Mutating a minibinder against GMP synthase subunit A

The surface this binder covers is mostly loops, with a stretch of helix and a few strand residues, and it mixes aromatic side chains with charged ones and exposed backbone. It belongs to subunit A of the glutamine-hydrolyzing GMP synthase from Methanobrevibacter smithii.

Target sequence: MTILVINNKGQYNHRIQRSLQYLKIPTELVPNTLSIEEIEAKNPIGLILGGGPSIEGAGNSEEYIKHFDIPILGICLGHQLIAKAYGGQIDTSNTESYAKVEINIVNDENLFSGLAPKMEVWSSHKDEVKSIPDDFEILANSNLCDVESFKHTEKDVYGIQFHPEVHHTPKGSTIFENFYEICKKRCNND

Starting binder, 64 residues: QPPKGMTAEELEILFFRADNRLDQEEMKELLRQMGYTDRQVEIIFRYINGDYDDKEEFMKELYN

The binder's first helix lays Phe16 against target Tyr12, Trp122, Val166 and His168, and Asp19 against target Gln11 and Tyr12. The following loop holds Gln11 too, while the third helix reaches target His14 and Arg15. All structures and outcomes here are computed, and none has been confirmed by experiment.

1. Swap in R21Y/I48W and the binder is predicted to end up weaker. Tyr21 reduces a salt bridge with target Glu96 to a hydrogen bond, while Trp48, in the third helix, spreads from target Tyr12 onto Gln11 and Arg15. Either the lost charge or the added bulk could be responsible, and the starting design remains the running best.

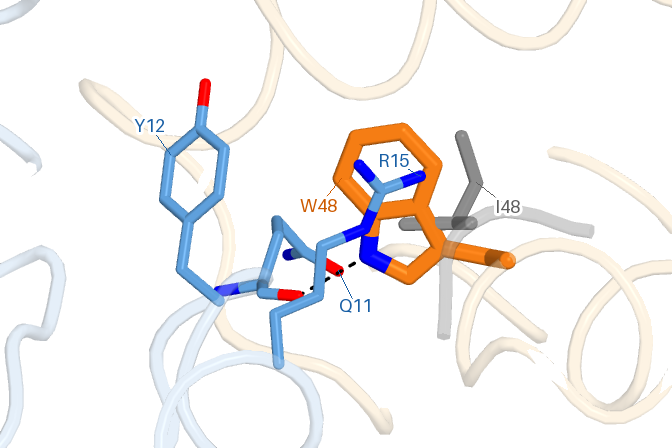
I48W beside target Gln11, Tyr12 and Arg15, with the old side chain gray, the new one orange and target residues blue. These views use one predicted model apiece and draw its polar contacts as dashes; the text counts only contacts that most of the models share.

2. As for D19V/N49E, the design is predicted to bind far more loosely. Val19 still meets target Tyr12 but cannot make the aspartate's hydrogen bond to the Gln11 backbone. Glu49 gains a hydrogen bond to target His14, so I suspect the damage lies at position 19.

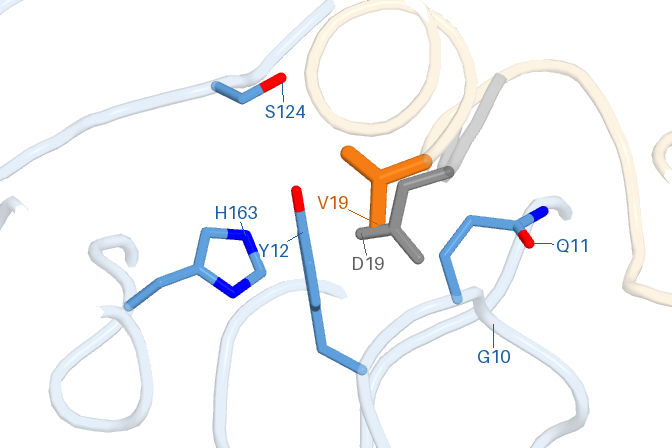
D19V among target Gly10, Gln11, Tyr12, Ser124 and His163.

3. If M27F/I48M is introduced, the computed verdict for binding is impairment. Phe27, in the second helix, keeps the contact with target Gln11. Met48, however, gives up isoleucine's contact with target Tyr12 and its backbone hydrogen bond to Arg15, suggesting that a branched side chain sits better here than a flexible one.

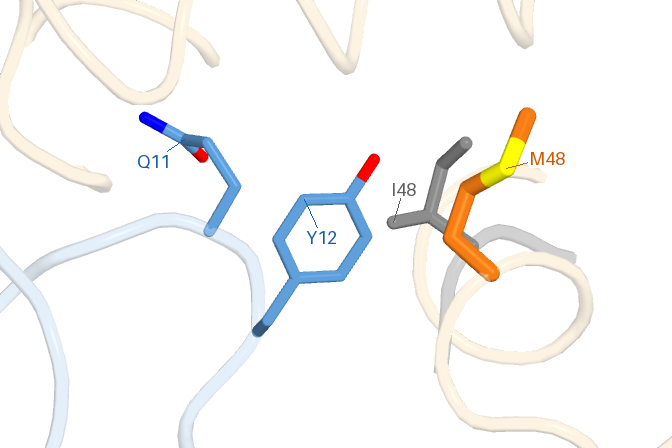
I48M near target Gln11 and Tyr12.

4. Swap in F16W/A18H and the modelled binder is much weaker. Trp16 lies against target Tyr98 and Trp122 but loses the phenyl ring's packing with Tyr12, Val166 and His168. His18 finds no lasting partner, where alanine grazed target Gln11. The indole may simply be too large for this site.

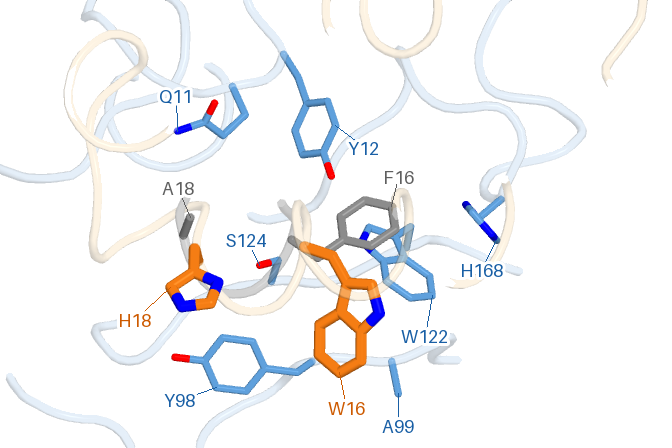
F16W/A18H with target Gln11, Tyr12, Tyr98, Ala99, Trp122, Ser124 and His168.

5. With M27I/N49D, the expected hold on the target is looser. The shorter Ile27 hardly reaches target Gln11, and binder Asp23 loses its backbone hydrogen bond to that residue. Asp49 meets target His14 as asparagine did, which points tentatively to the loosening around Gln11.

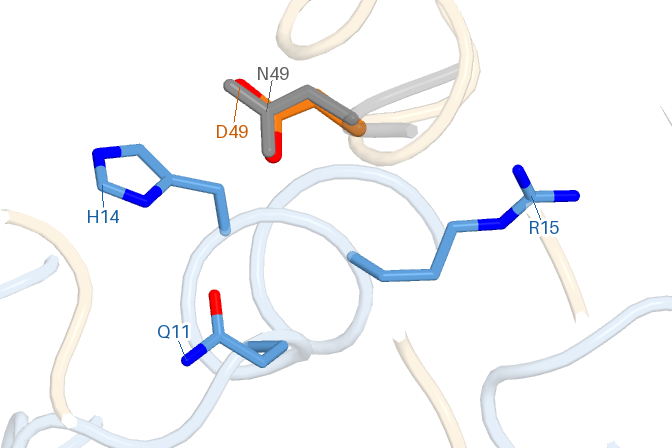
N49D beside target Gln11, His14 and Arg15.

6. If I13M/D51E is introduced, the prediction is a slight improvement. Met13 reaches from the first helix to target Trp122, where isoleucine had no stable contact. Glu51, in a loop, still touches target Arg18 but loses the salt bridge. Methionine against an aromatic ring is the more plausible gain, and both mutations are carried forward.

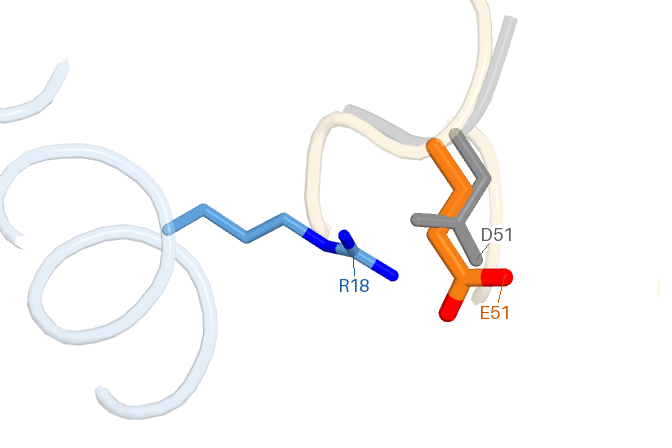
D51E next to target Arg18.

7. Swap in N20I/R21T and the design is predicted to bind much like the running best. Ile20 replaces a hydrogen bond to target Tyr98 with nonpolar contact, staying against His125 and Lys126. Thr21 forfeits arginine's bonds to target Glu96 and Tyr98. Either those bonds matter little or the isoleucine compensates; neither mutation is kept.

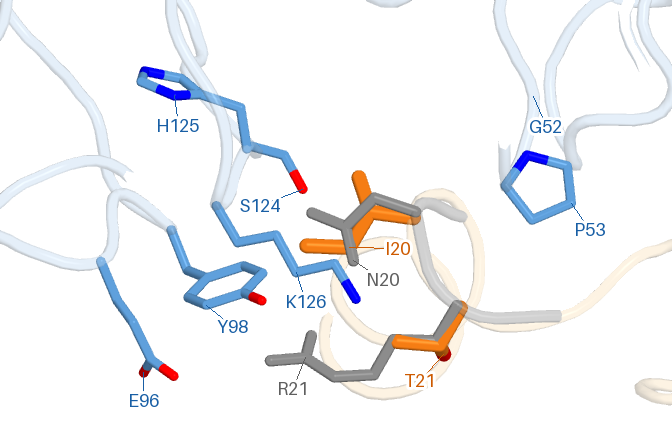
N20I/R21T with target Gly52, Pro53, Glu96, Tyr98, Ser124, His125 and Lys126.

8. As for R21H/Y36F, the modelled binding is tighter. His21 rests against target Glu96 and hydrogen-bonds to it, replacing arginine's salt bridge with a more compact contact. Loop position 36 has no steady partner on the target before or after. Histidine seems the likelier cause, though an effect within the binder is possible, and both mutations join the running best.

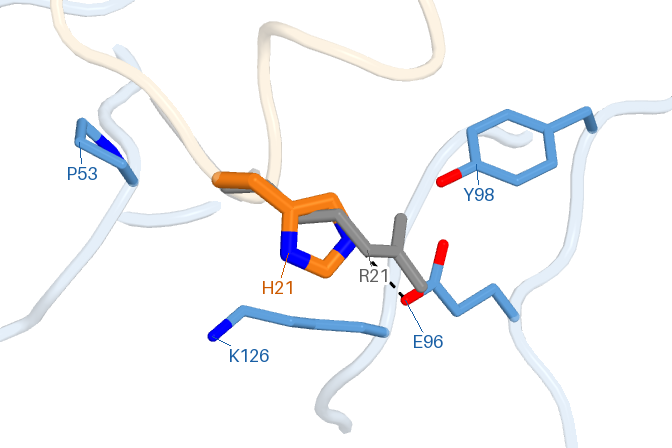
R21H near target Pro53, Glu96, Tyr98 and Lys126.

9. If D23T/F45Y is introduced, predicted binding improves. Thr23 keeps the loop's backbone hydrogen bond to target Gln11 and adds contact with Lys9. In the third helix, Phe45 only brushed target Gln11, whereas tyrosine, with its hydroxyl, hydrogen-bonds to it. Each could help secure this target loop, and both are kept.

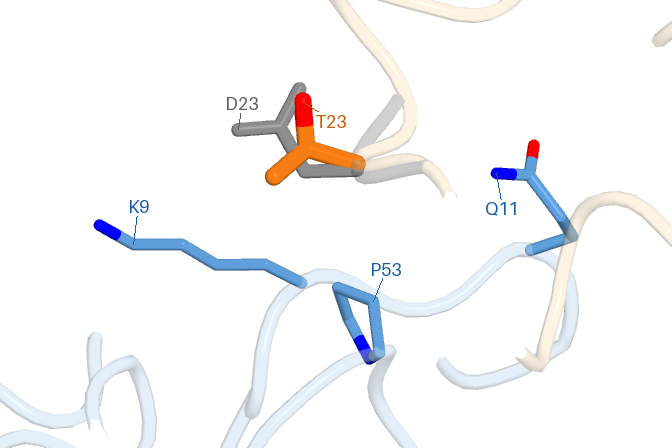
D23T beside target Lys9, Gln11 and Pro53.

10. Swap in M13Y/N20Q and computed binding stays about level with the running best. Tyr13 retains target Tyr98 but loses Trp122. The longer Gln20 trades a hydrogen bond to target Tyr98 for bonds to the backbone of Ser124 and Lys126. Gains and losses may cancel, and the pair is left behind.

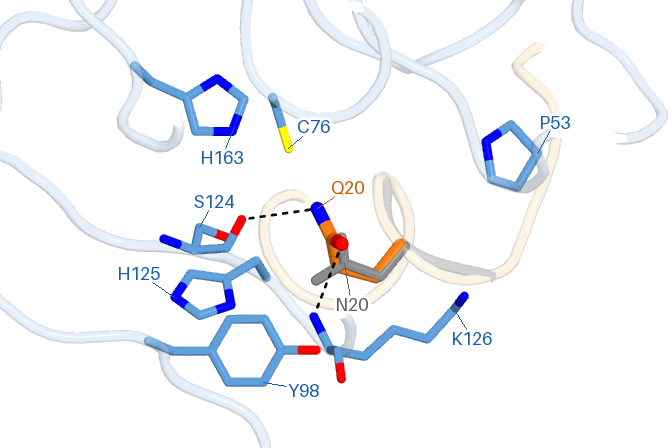
N20Q among target Pro53, Cys76, Tyr98, Ser124, His125, Lys126 and His163.

11. With D19V/Q24Y, the predicted grip is far looser. Tyr24 preserves the backbone pairing with target Lys9, but Val19 again loses the hydrogen bond to the backbone of target Gln11, despite touching Gln11 and Tyr12. Large drops with different companion mutations make a good case that Asp19's polar contact matters.

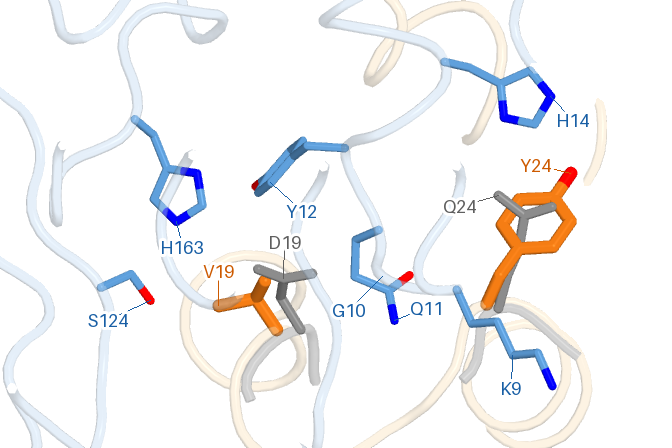
D19V/Q24Y with target Lys9, Gly10, Gln11, Tyr12, His14, Ser124 and His163.

12. If N20W/G50Y is introduced, the computed verdict is severe impairment. Trp20 pushes toward target Cys76, Leu77 and Gln80, and Tyr50 exchanges glycine's backbone bond to target Arg18 for contacts with Arg15, Glu165 and His167. Meanwhile binder Phe16 loses target Tyr98 and Ser124, and binder His21 loses its bond to Glu96. Either large ring may be levering the first helix out of place.

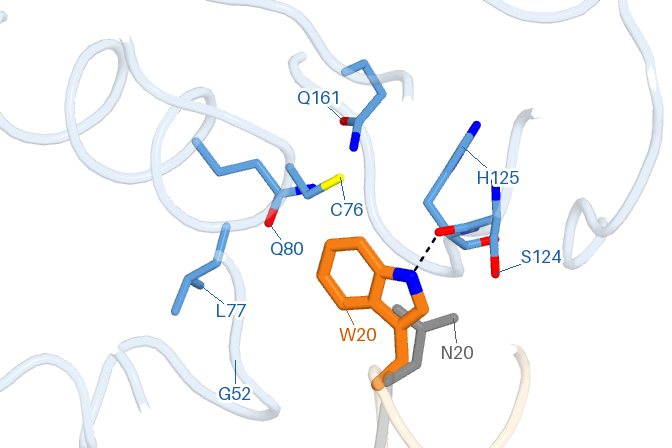
N20W among target Gly52, Cys76, Leu77, Gln80, Ser124, His125 and Gln161.

13. Swap in M13Q/N49D and the design is expected to bind about as well as the running best. Gln13 holds target Trp122 but not Tyr98. Asp49 firms up glancing contacts, settling against target His14 and making a backbone hydrogen bond to Arg15. New bonds from binder Glu12 to target His167 and His168 may offset the losses, but nothing is carried forward.

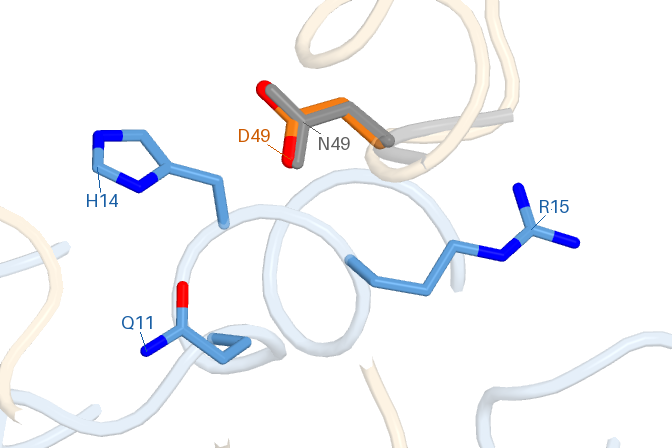
N49D with target Gln11, His14 and Arg15.

14. As for F16M/Q24E, modelled binding is looser. Met16 keeps target Tyr12, Trp122 and Ser124 but no longer reaches Tyr98, Val166 or His168. Glu24 retains the backbone bond to target Lys9. Its charge could contribute, but the simpler reading is that a thin side chain cannot fill the phenyl ring's space.

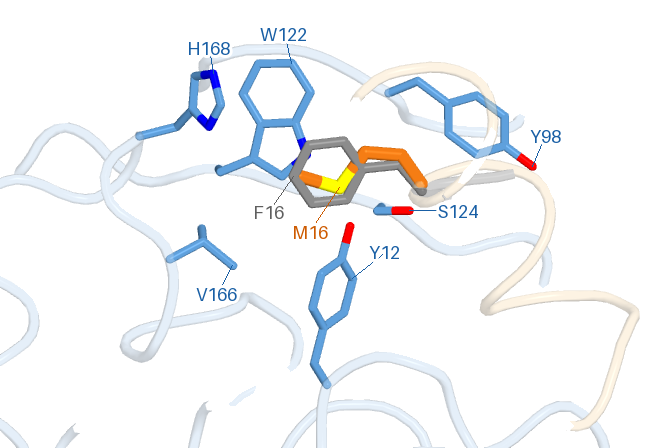
F16M surrounded by target Tyr12, Tyr98, Trp122, Ser124, Val166 and His168.

15. If N20R/N49D is introduced, the prediction is essentially no change, and the running best stands. Arg20 gives up the bond to target Tyr98 and extends to Cys76, Gln80 and the Gly52 backbone, while Asp49 meets target His14. Arginine enters much the same region as tryptophan did, and its flexibility may make it easier to accommodate.

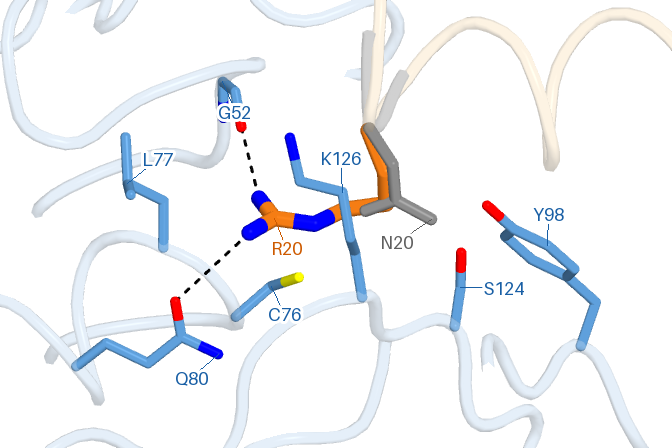
N20R among target Gly52, Cys76, Leu77, Gln80, Tyr98, Ser124 and Lys126.

16. Swap in N20L/L30R and the binder is predicted to end up slightly stronger. Leu20 gives up asparagine's hydrogen bond and nestles against target Glu96, Tyr98, His125 and Lys126, whose rings and methylene groups plausibly suit it. Arg30, in the second helix, makes no lasting target contact, so the contacts cannot explain any share it has. Both mutations are adopted.

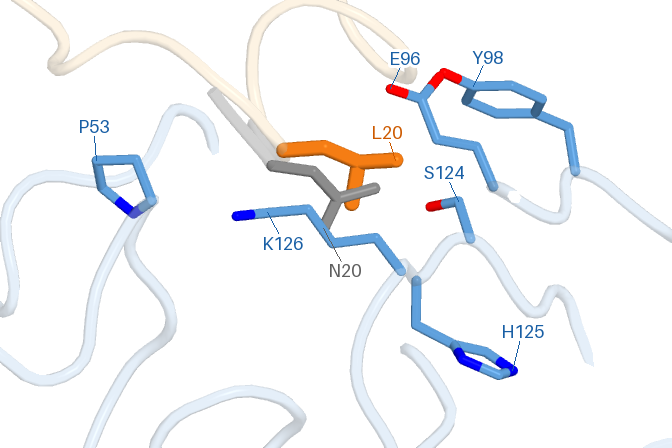
N20L with target Pro53, Glu96, Tyr98, Ser124, His125 and Lys126.

17. With H21W/Q24S, computed binding roughly matches the running best, which stays. Trp21 preserves histidine's hydrogen bond to target Glu96 and contact with Lys126, and also reaches Asn94. Ser24 still pairs with target Lys9, as one would expect of a bond between backbones.

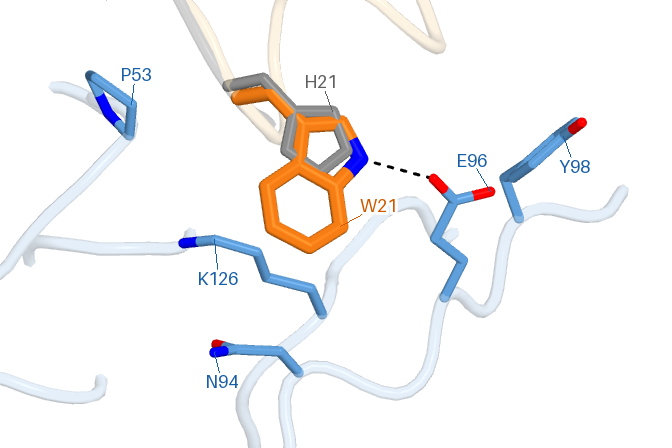
H21W near target Pro53, Asn94, Glu96, Tyr98 and Lys126.

18. If L20E/N49D is introduced, predicted binding is impaired. Glu20 bonds to the backbone of target Lys126 but loses leucine's contact with Glu96, and binder His21 loses its hydrogen bond there too. Asp49 stays against target His14. Since N49D also appears in neutral designs, I suspect repulsion between Glu20 and target Glu96.

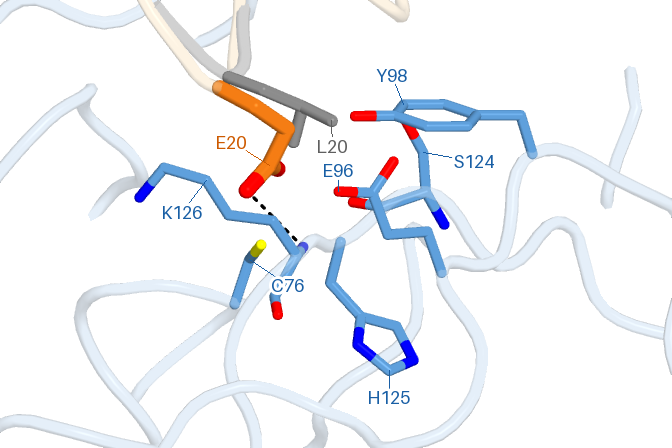
L20E among target Cys76, Glu96, Tyr98, Ser124, His125 and Lys126.

19. Swap in I48V/N49S and the modelled design binds much like the running best, so neither is kept. Val48, branched like isoleucine, preserves the contact with target Tyr12 and the backbone bond to Arg15. Ser49 exchanges contact with target His14 for a backbone hydrogen bond to Arg18, apparently an even trade.

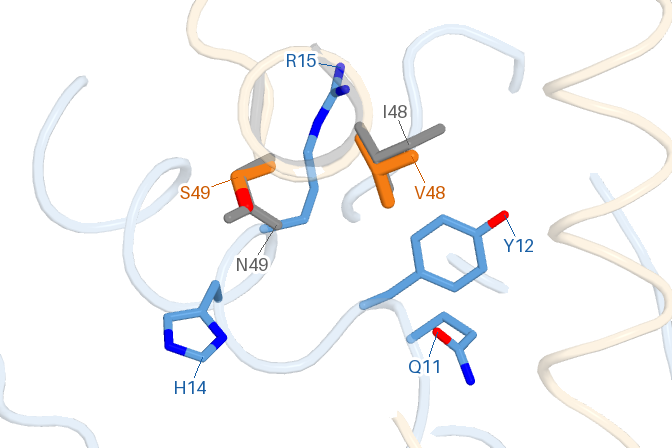
I48V/N49S beside target Gln11, Tyr12, His14 and Arg15.

The best overall is design 16, which carries I13M/N20L/R21H/D23T/L30R/Y36F/F45Y/D51E. It is predicted to bind far better than the start, and its interface is modelled with confidence.

Final sequence: QPPKGMTAEELEMLFFRADLHLTQEEMKERLRQMGFTDRQVEIIYRYINGEYDDKEEFMKELYN

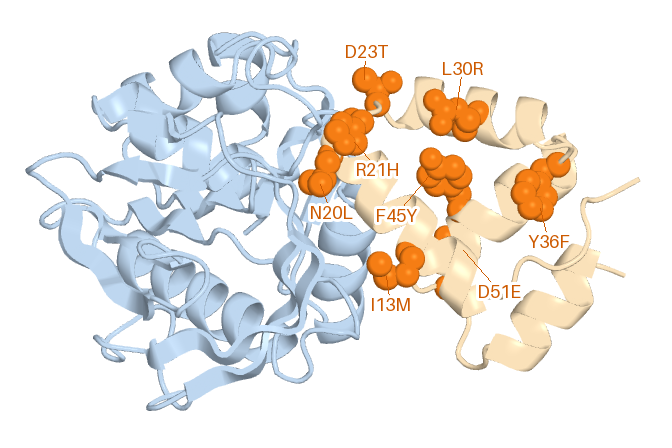
The final complex, with the target pale blue, the binder pale orange and side chains that differ from the start as orange spheres.

The predictions favor an interface built on binder Phe16 and Asp19, although mutations always come in pairs here, so each position's role is inferred. Position 16 appears to want a phenyl ring among target Tyr12, Tyr98, Trp122, Val166 and His168, and position 19 a polar group that bonds to the backbone of target Gln11. The favored binder surrounds that glutamine further with Met27, Tyr45 and the backbone of Leu22 and Thr23, and sets a branched isoleucine or valine at 48 against target Tyr12.

Elsewhere there is more latitude. The predictions lean toward methionine at binder position 13, leucine at 20 and a ring that hydrogen-bonds to target Glu96, histidine or tryptophan, at 21. Positions 24 and 49 accept several side chains. The designs predicted to bind less well argue against valine at 19, tryptophan or methionine at 16 or 48, isoleucine at 27, glutamate at 20, and large rings at 20 and 50 together. Added contacts tend not to pay when the fit around target Gln11 or binder Phe16 is disturbed.